The surface this binder covers on the UPF0033 domain-containing protein from Moraxella is a leucine-rich helix face, with a lysine and an arginine along it and a cysteine-proline loop at one end. The binder is a 65-residue, two-helix minibinder. All structures and binding outcomes here are computed, with no affinity measurements behind them.

Target sequence: MPHTLFDSVDTAEQSLLEQALTQAVATHGLDMATVSHFFDARHLPCPMPLLKAKLTLRLVADGHALYLIATDKNSQHDLVAFCQKNGHSVHAWQSGQDDAMLYHFLIFKSSSNQSQPKHFYKFYQA

Starting binder: SFEEIIARIFERISEEIKRELERMIEEIRRRGLENSPRGKAAILALKMMIDVVEVFQEWRRRQRQ

Predicted complex (target, then binder):
Amino acid sequence: MPHTLFDSVDTAEQSLLEQALTQAVATHGLDMATVSHFFDARHLPCPMPLLKAKLTLRLVADGHALYLIATDKNSQHDLVAFCQKNGHSVHAWQSGQDDAMLYHFLIFKSSSNQSQPKHFYKFYQA
Amino acid sequence: SFEEIIARIFERISEEIKRELERMIEEIRRRGLENSPRGKAAILALKMMIDVVEVFQEWRRRQRQ
Repeated sequence: MPHTLFDSVDTAEQSLLEQALTQAVATHGLDMATVSHFFDARHLPCPMPLLKAKLTLRLVADGHALYLIATDKNSQHDLVAFCQKNGHSVHAWQSGQDDAMLYHFLIFKSSSNQSQPKHFYKFYQA
Repeated sequence: SFEEIIARIFERISEEIKRELERMIEEIRRRGLENSPRGKAAILALKMMIDVVEVFQEWRRRQRQ
């Protein structure tokens, strides 16, 4: 895991995010080395998490991934719909409860000539 | 209504902005500059500007439903 991926987040939260991402990567049989970008979209209202995902994905290389977290409930629909429209595979899950709900997204930038394999989306609560 | 007028102005202005940004990208390509470092950076910046406009257009459309 790149040590700089979570530099924008305080040390206690870095450990939690590293664990969450590691579990998601292992669960889906993915390669941690392809996760090149992270964005913390917590407390950003609609449509800002979608905007940040869209902008950041222009910087992500083909076959690499963006990990994004958000607290806005509409982000789950917005980001999944955006990824489907643009052929990006996405793994989305939830953690926490009630007012502390956190929405996670692991988005793989598609290559322009690759058809998308069937993906199993997992939604779970911690 | 006032809200309908504002919505029409926003949609018209935002479409005009997108078209102008697209024309700038095409001009860079027409001049054969799209593969130069400066041309790539300019196209990336222009595409990001289009992204912003499109996200807010979609958000406004959702608010009208």

The binder lays its second helix along this surface. Each design mutates the reference, meaning the best binder so far, which at first is the starting sequence. Mutations always refer to the binder.

## Design 1: L44D, D51L

Binder L44 rests against target R58, while D51 lies against target K54, L55 and R58, forming salt bridges with the lysine and arginine. Predicted binding for the L44D, D51L variant is far weaker than for the reference. No reliable bound arrangement emerges. Leucine cannot replace the aspartate's charge pairing, a plausible cause, though the loss of L44 may also matter.

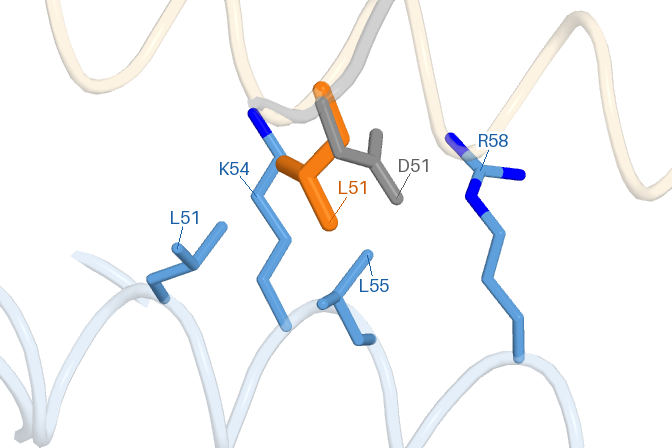
D51L, overlaid on the earlier pose, with the old side chain gray, the new one orange and target L51, K54, L55 and R58 blue. In every panel, a dashed line is a polar contact in that particular model; the text counts only contacts that most of the models share.

## Design 2: E3R, E16R

E3R and E16R reverse two charges on the binder's first helix, where neither glutamate has a lasting target contact. The computed verdict is that the pair stabilizes binding, and this becomes the reference. The arginines do not engage the target either, so contacts do not explain the gain. An effect on overall charge or on the binder's own fold is possible.

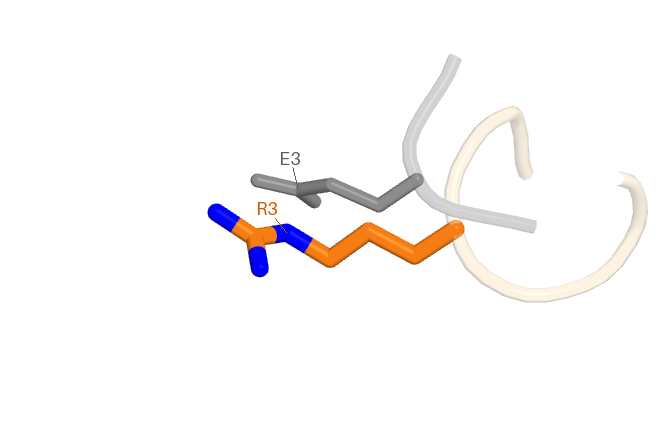
E3R, with no target residue near enough to draw.

## Design 3: N35G, Q57R

N35G changes the binder's connecting loop and Q57R its second helix, both at positions outside the interface. The variant is predicted to preserve affinity, and the reference stays. Neither new residue picks up a steady contact, which probably accounts for the indifference.

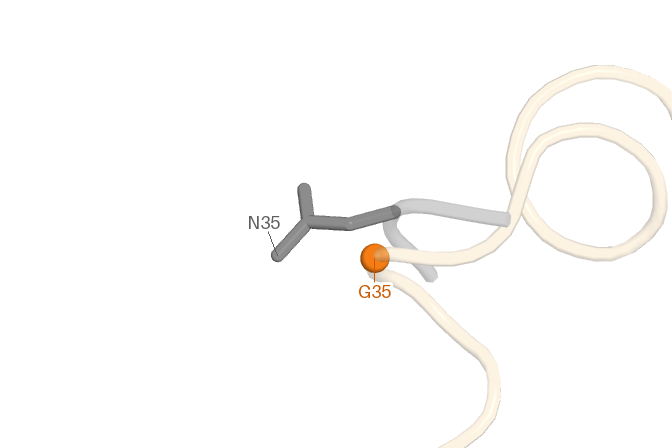
N35G, with no target residue within drawing range.

## Design 4: L46N, K47E, R64N

K47E replaces a lysine that leans on target R58, placing like charges close together; L46N and R64N alter residues with no stable target contact. This variant is likely to bind about as well as the reference and is not kept. Binder E47 stays against target R58 and now forms a salt bridge with it. An exposed ion pair may gain little over solvation, or the other mutations may offset it.

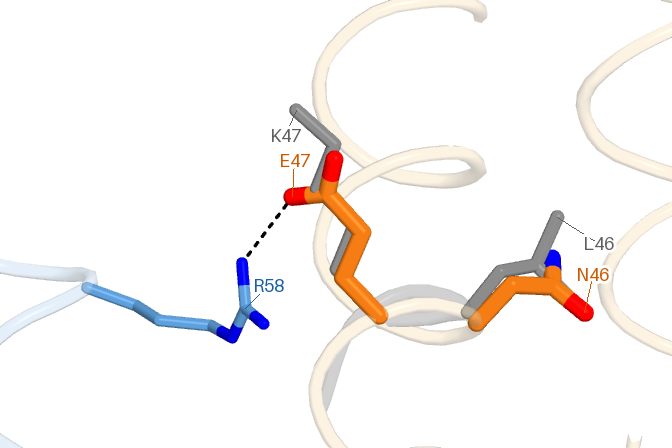
K47E and L46N, shown with target R58.

## Design 5: W59Y, R62F

Binder W59 covers target C46 and P47, and binder R62 pairs with target D78. Given W59Y and R62F, the binder will likely bind much worse. The tyrosine still meets the same loop residues, the phenylalanine lies against target H77, and a salt bridge appears between binder E58 and target K85. These apparently fail to make up for the lost D78 pairing, the smaller ring at 59, or both.

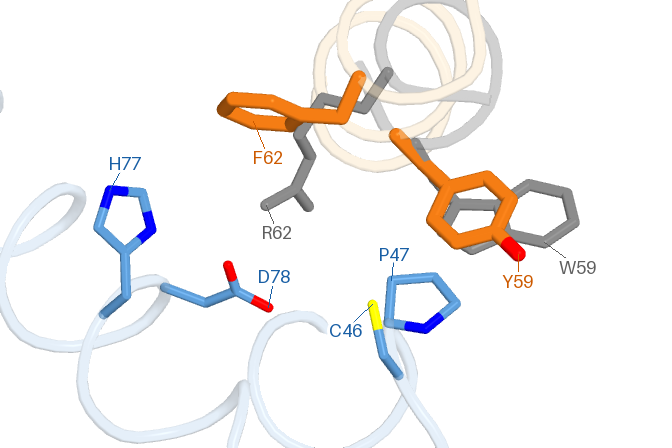
W59Y and R62F with target C46, P47, H77 and D78.

## Design 6: L44R, K47Y, D51Y

L44R, K47Y and D51Y all replace residues touching target R58, which in this reference is the salt-bridge partner of D51. The modeling suggests that together they greatly loosen binding. The binder cannot be placed with confidence. Removing an acid and adding a positive charge beside an arginine is probably unfavorable, and the tyrosines may crowd the site.

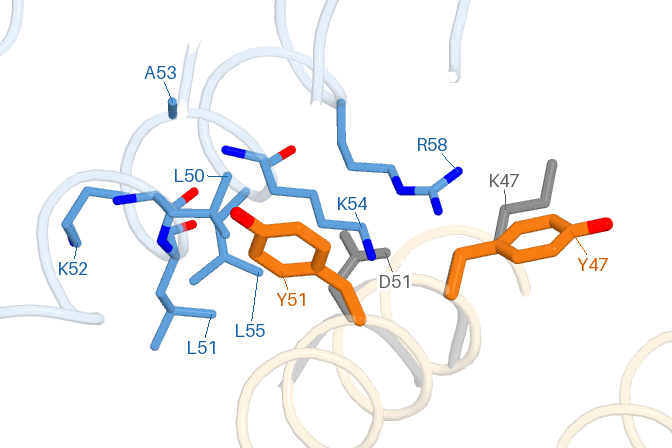
D51Y and K47Y on the earlier pose, with target residues including K54, L55 and R58.

## Design 7: L44Q, V55F

L44Q makes a neighbor of target R58 polar, and V55F enlarges a valine nestled among target P47, L50 and L51. Computed binding strength falls far below that of the reference. The complex is too uncertain to read contacts from. Phenylalanine may be too large for the valine's niche, but its effect cannot be separated from that of the glutamine.

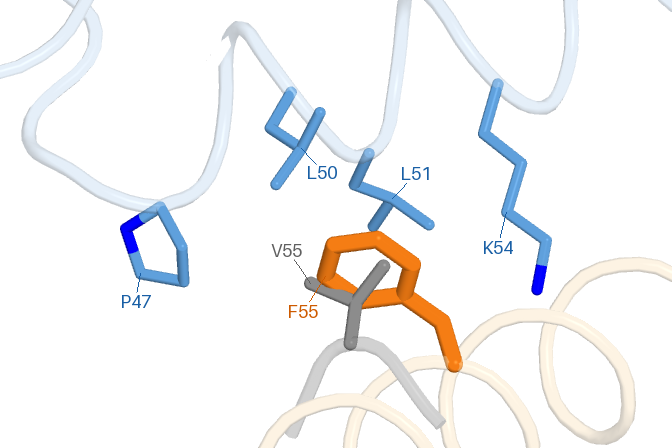
V55F with target P47, L50, L51 and K54.

## Design 8: K47R, D51N, F56D

K47R keeps a positive charge near target R58, D51N neutralizes that arginine's partner, and F56D replaces a ring resting on target P47. The combination is predicted to be strongly destabilizing for binding. No dependable pose remains. Asparagine has roughly the shape of aspartate but cannot form a salt bridge, and a carboxylate is a poor match for proline's nonpolar ring; either could be responsible.

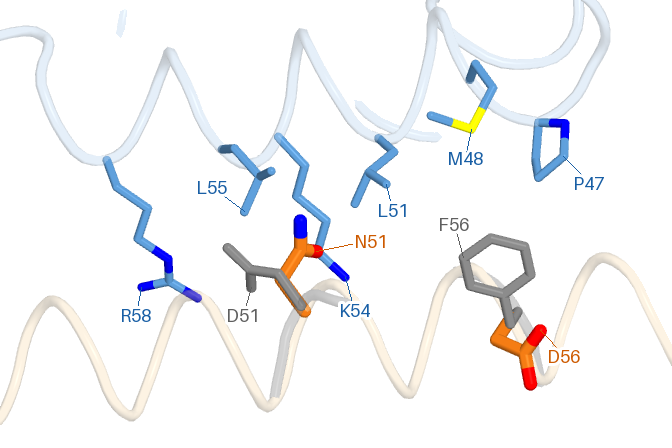
D51N and F56D on the earlier pose, with target P47, M48, L51, K54, L55 and R58.

## Design 9: D51E, R62I

D51E lengthens the acid paired with target R58, while R62I removes the arginine paired with target D78. The prediction classes this variant as sharply affinity-lowering, and leaves its docking unresolved. Glutamate keeps the charge but may put it in an awkward place. Isoleucine also gives up the ion pair at the other end of the interface, so the longer acid cannot be blamed alone.

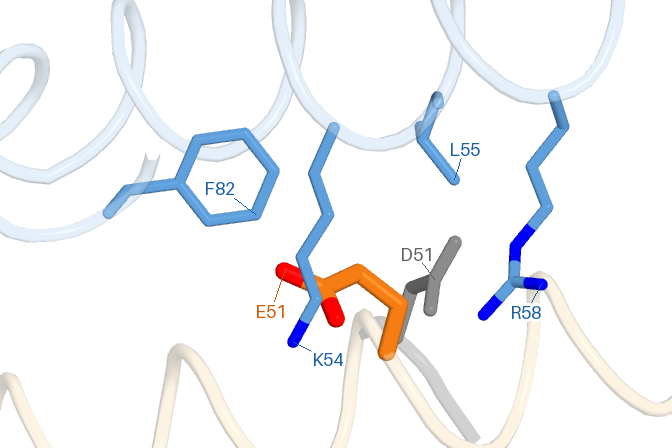
D51E superposed on the earlier pose, with target K54, L55, R58 and F82.

## Design 10: L44E, A45T, V52I

Binder L44 touches target R58, A45 has no regular partner, and V52 sits against target L51. With L44E, A45T and V52I, the binder is likely to bind far less avidly than the reference. There is no trustworthy pose to show whether the glutamate reaches R58. Lost leucine packing, extra bulk at 52, or threonine's weaker preference for helices could each contribute.

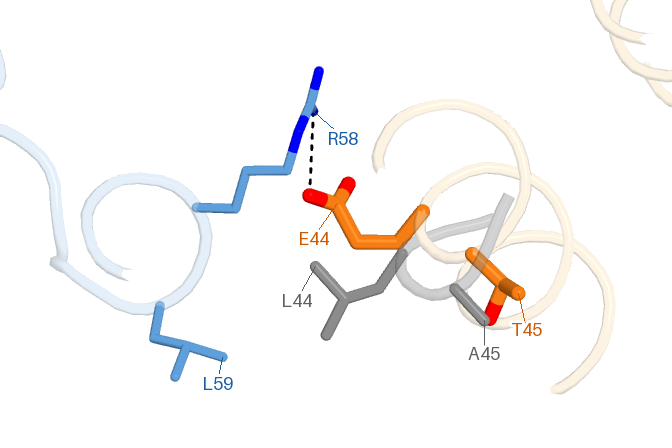
L44E and A45T with target R58 and L59.

## Design 11: K47V, V52Y, F56I

K47V, V52Y and F56I reshape the side chains that meet target R58, L51 and P47, respectively. Given all three, the binder is expected to bind much worse. It finds no well-defined position on the target. A large tyrosine in place of valine, with a branched chain in place of a flat ring, may spoil the fit even though the face stays largely nonpolar.

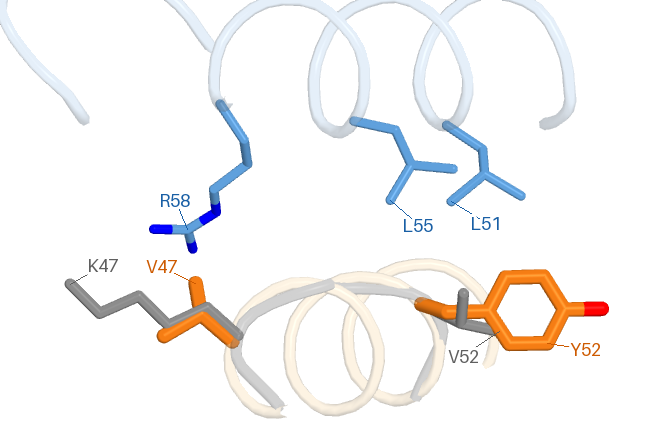
V52Y and K47V on the earlier pose, with target L51, L55 and R58.

## Design 12: D51N, F56L

D51N takes the charge from the partner of target R58, and F56L trims the residue lying on target P47. Modeling indicates much looser binding than for the reference, with no convincing bound geometry. Both mutations look conservative, which suggests that the charge at 51, the ring at 56, or both are hard to replace.

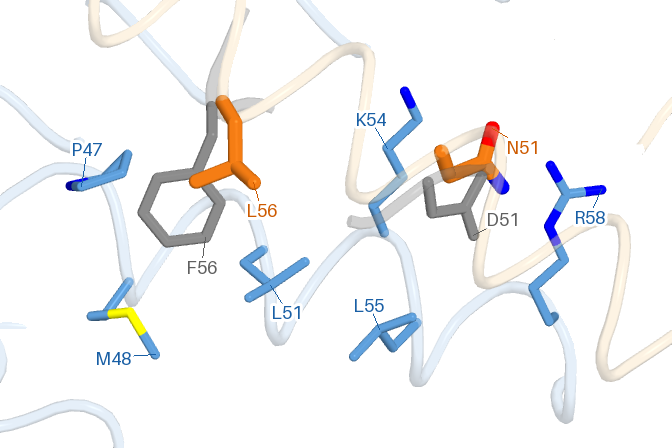
D51N and F56L over the earlier pose, with target residues including P47, K54 and R58.

## Design 13: K47Y, V52L, E54Y

K47Y and V52L alter the binder's contacts with target R58 and L51, and E54Y replaces the glutamate paired with target K54. Binding appears far weaker than for the reference in the prediction, and new contacts cannot be assigned reliably. Losing the salt bridge is one reasonable explanation, and overfilling position 52 is another.

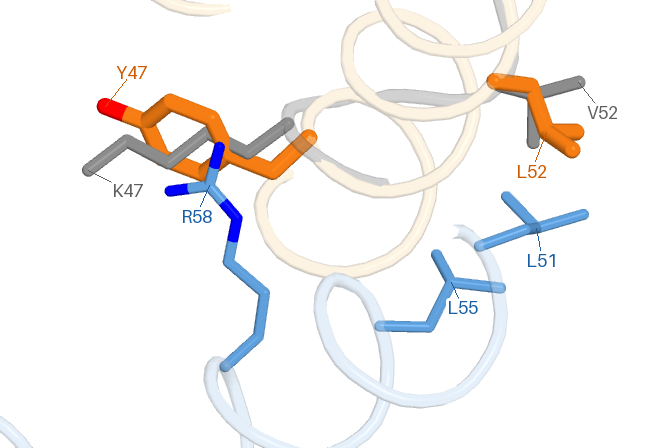
K47Y and V52L with target L51, L55 and R58.

## Design 14: D51E, E54N, F56L

D51E and E54N change the acids paired with target R58 and K54, while F56L removes the ring against target P47. The computed effect is a large destabilization of binding. The binder's placement is uncertain. Shifting one carboxylate and deleting the other may undo the match to the basic patch, although F56L could share the responsibility.

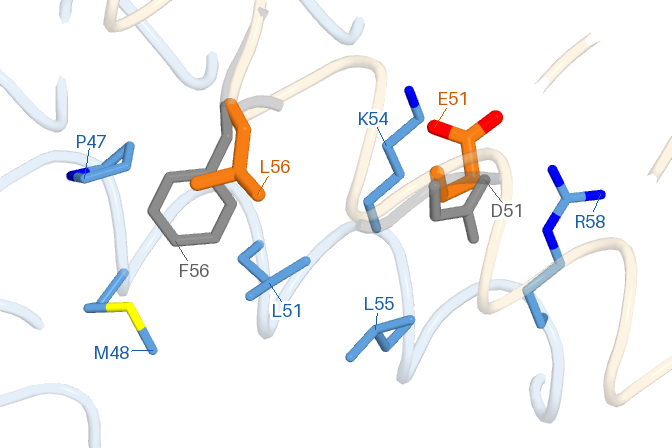
D51E and F56L on the earlier pose, with target P47, M48, L51, K54, L55 and R58.

## Design 15: E20A, E26A, K47L

E20A and E26A remove first-helix acids that have no persistent target contact, and K47L replaces the lysine beside target R58. The variant is predicted to enhance affinity and becomes the reference. Binder L47 lies against R58, while the alanines stay clear of the target.

Leucine plausibly keeps the packing against the arginine while removing the repulsion. Yet design 4 also removed that repulsion without a net gain, so nonpolar character may matter, or the alanines may help through helix stability or overall charge.

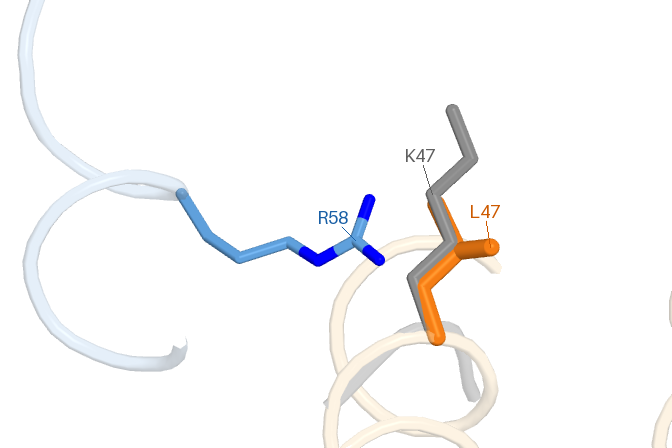
K47L beside target R58.

## Design 16: E4R, M24R

E4R and M24R put arginines at first-helix positions that make no steady contact with the target. The variant is expected to bind about as well as the reference, which is retained. Neither arginine finds a target partner, and added positive charge does not seem to be enough in itself.

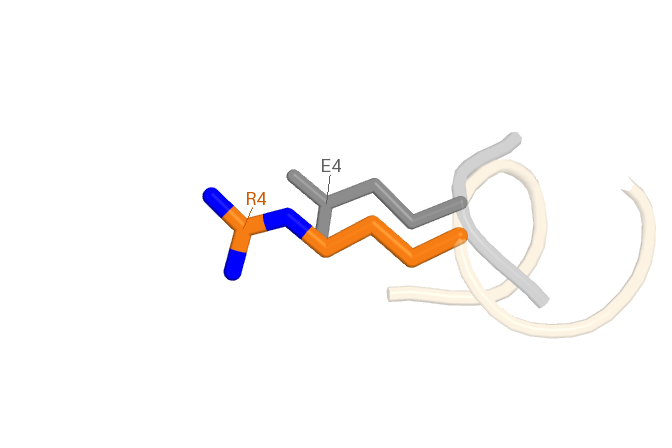
E4R, with no target residue close enough to appear.

## What this target wants from a binder

The best binder overall is design 15, which carries E3R, E16R, E20A, E26A and K47L. Its interface is modeled with confidence, and its predicted binding is far better than that of the starting design.

Final binder: SFREIIARIFERISERIKRALERMIAEIRRRGLENSPRGKAAILALLMMIDVVEVFQEWRRRQRQ

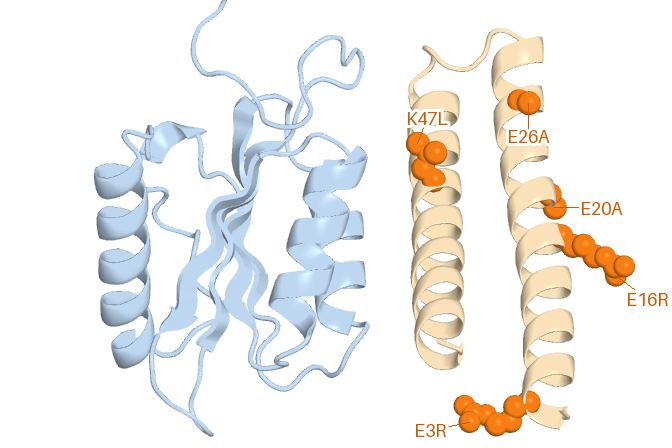
The whole final complex, with the target pale blue, the binder pale orange and side chains that differ from the start as orange spheres.

The predictions favor a helix with a closely fitted nonpolar face and complementary charges alongside it. Binder M48 lies across target L55, R58 and L59. Compact valines at 52 and 55 meet target L51, with V55 also reaching P47 and L50, and the binder's aromatic F56 and W59 cover the target loop around P47. Target R58 is best served by leucines at 44 and 47 and an aspartate at 51. Binder E54 pairs with target K54, and binder R62 with target D78.

The predictions disfavor combinations that disturb those salt bridges, enlarge the valines, shrink the aromatics or make position 44 polar. Every design changes several residues, so these individual preferences are inferences, and the case for binder M48 rests on its contacts alone. The room for change appears to lie at position 47 and away from the interface, particularly on the first helix, with the rest of the binding face left intact.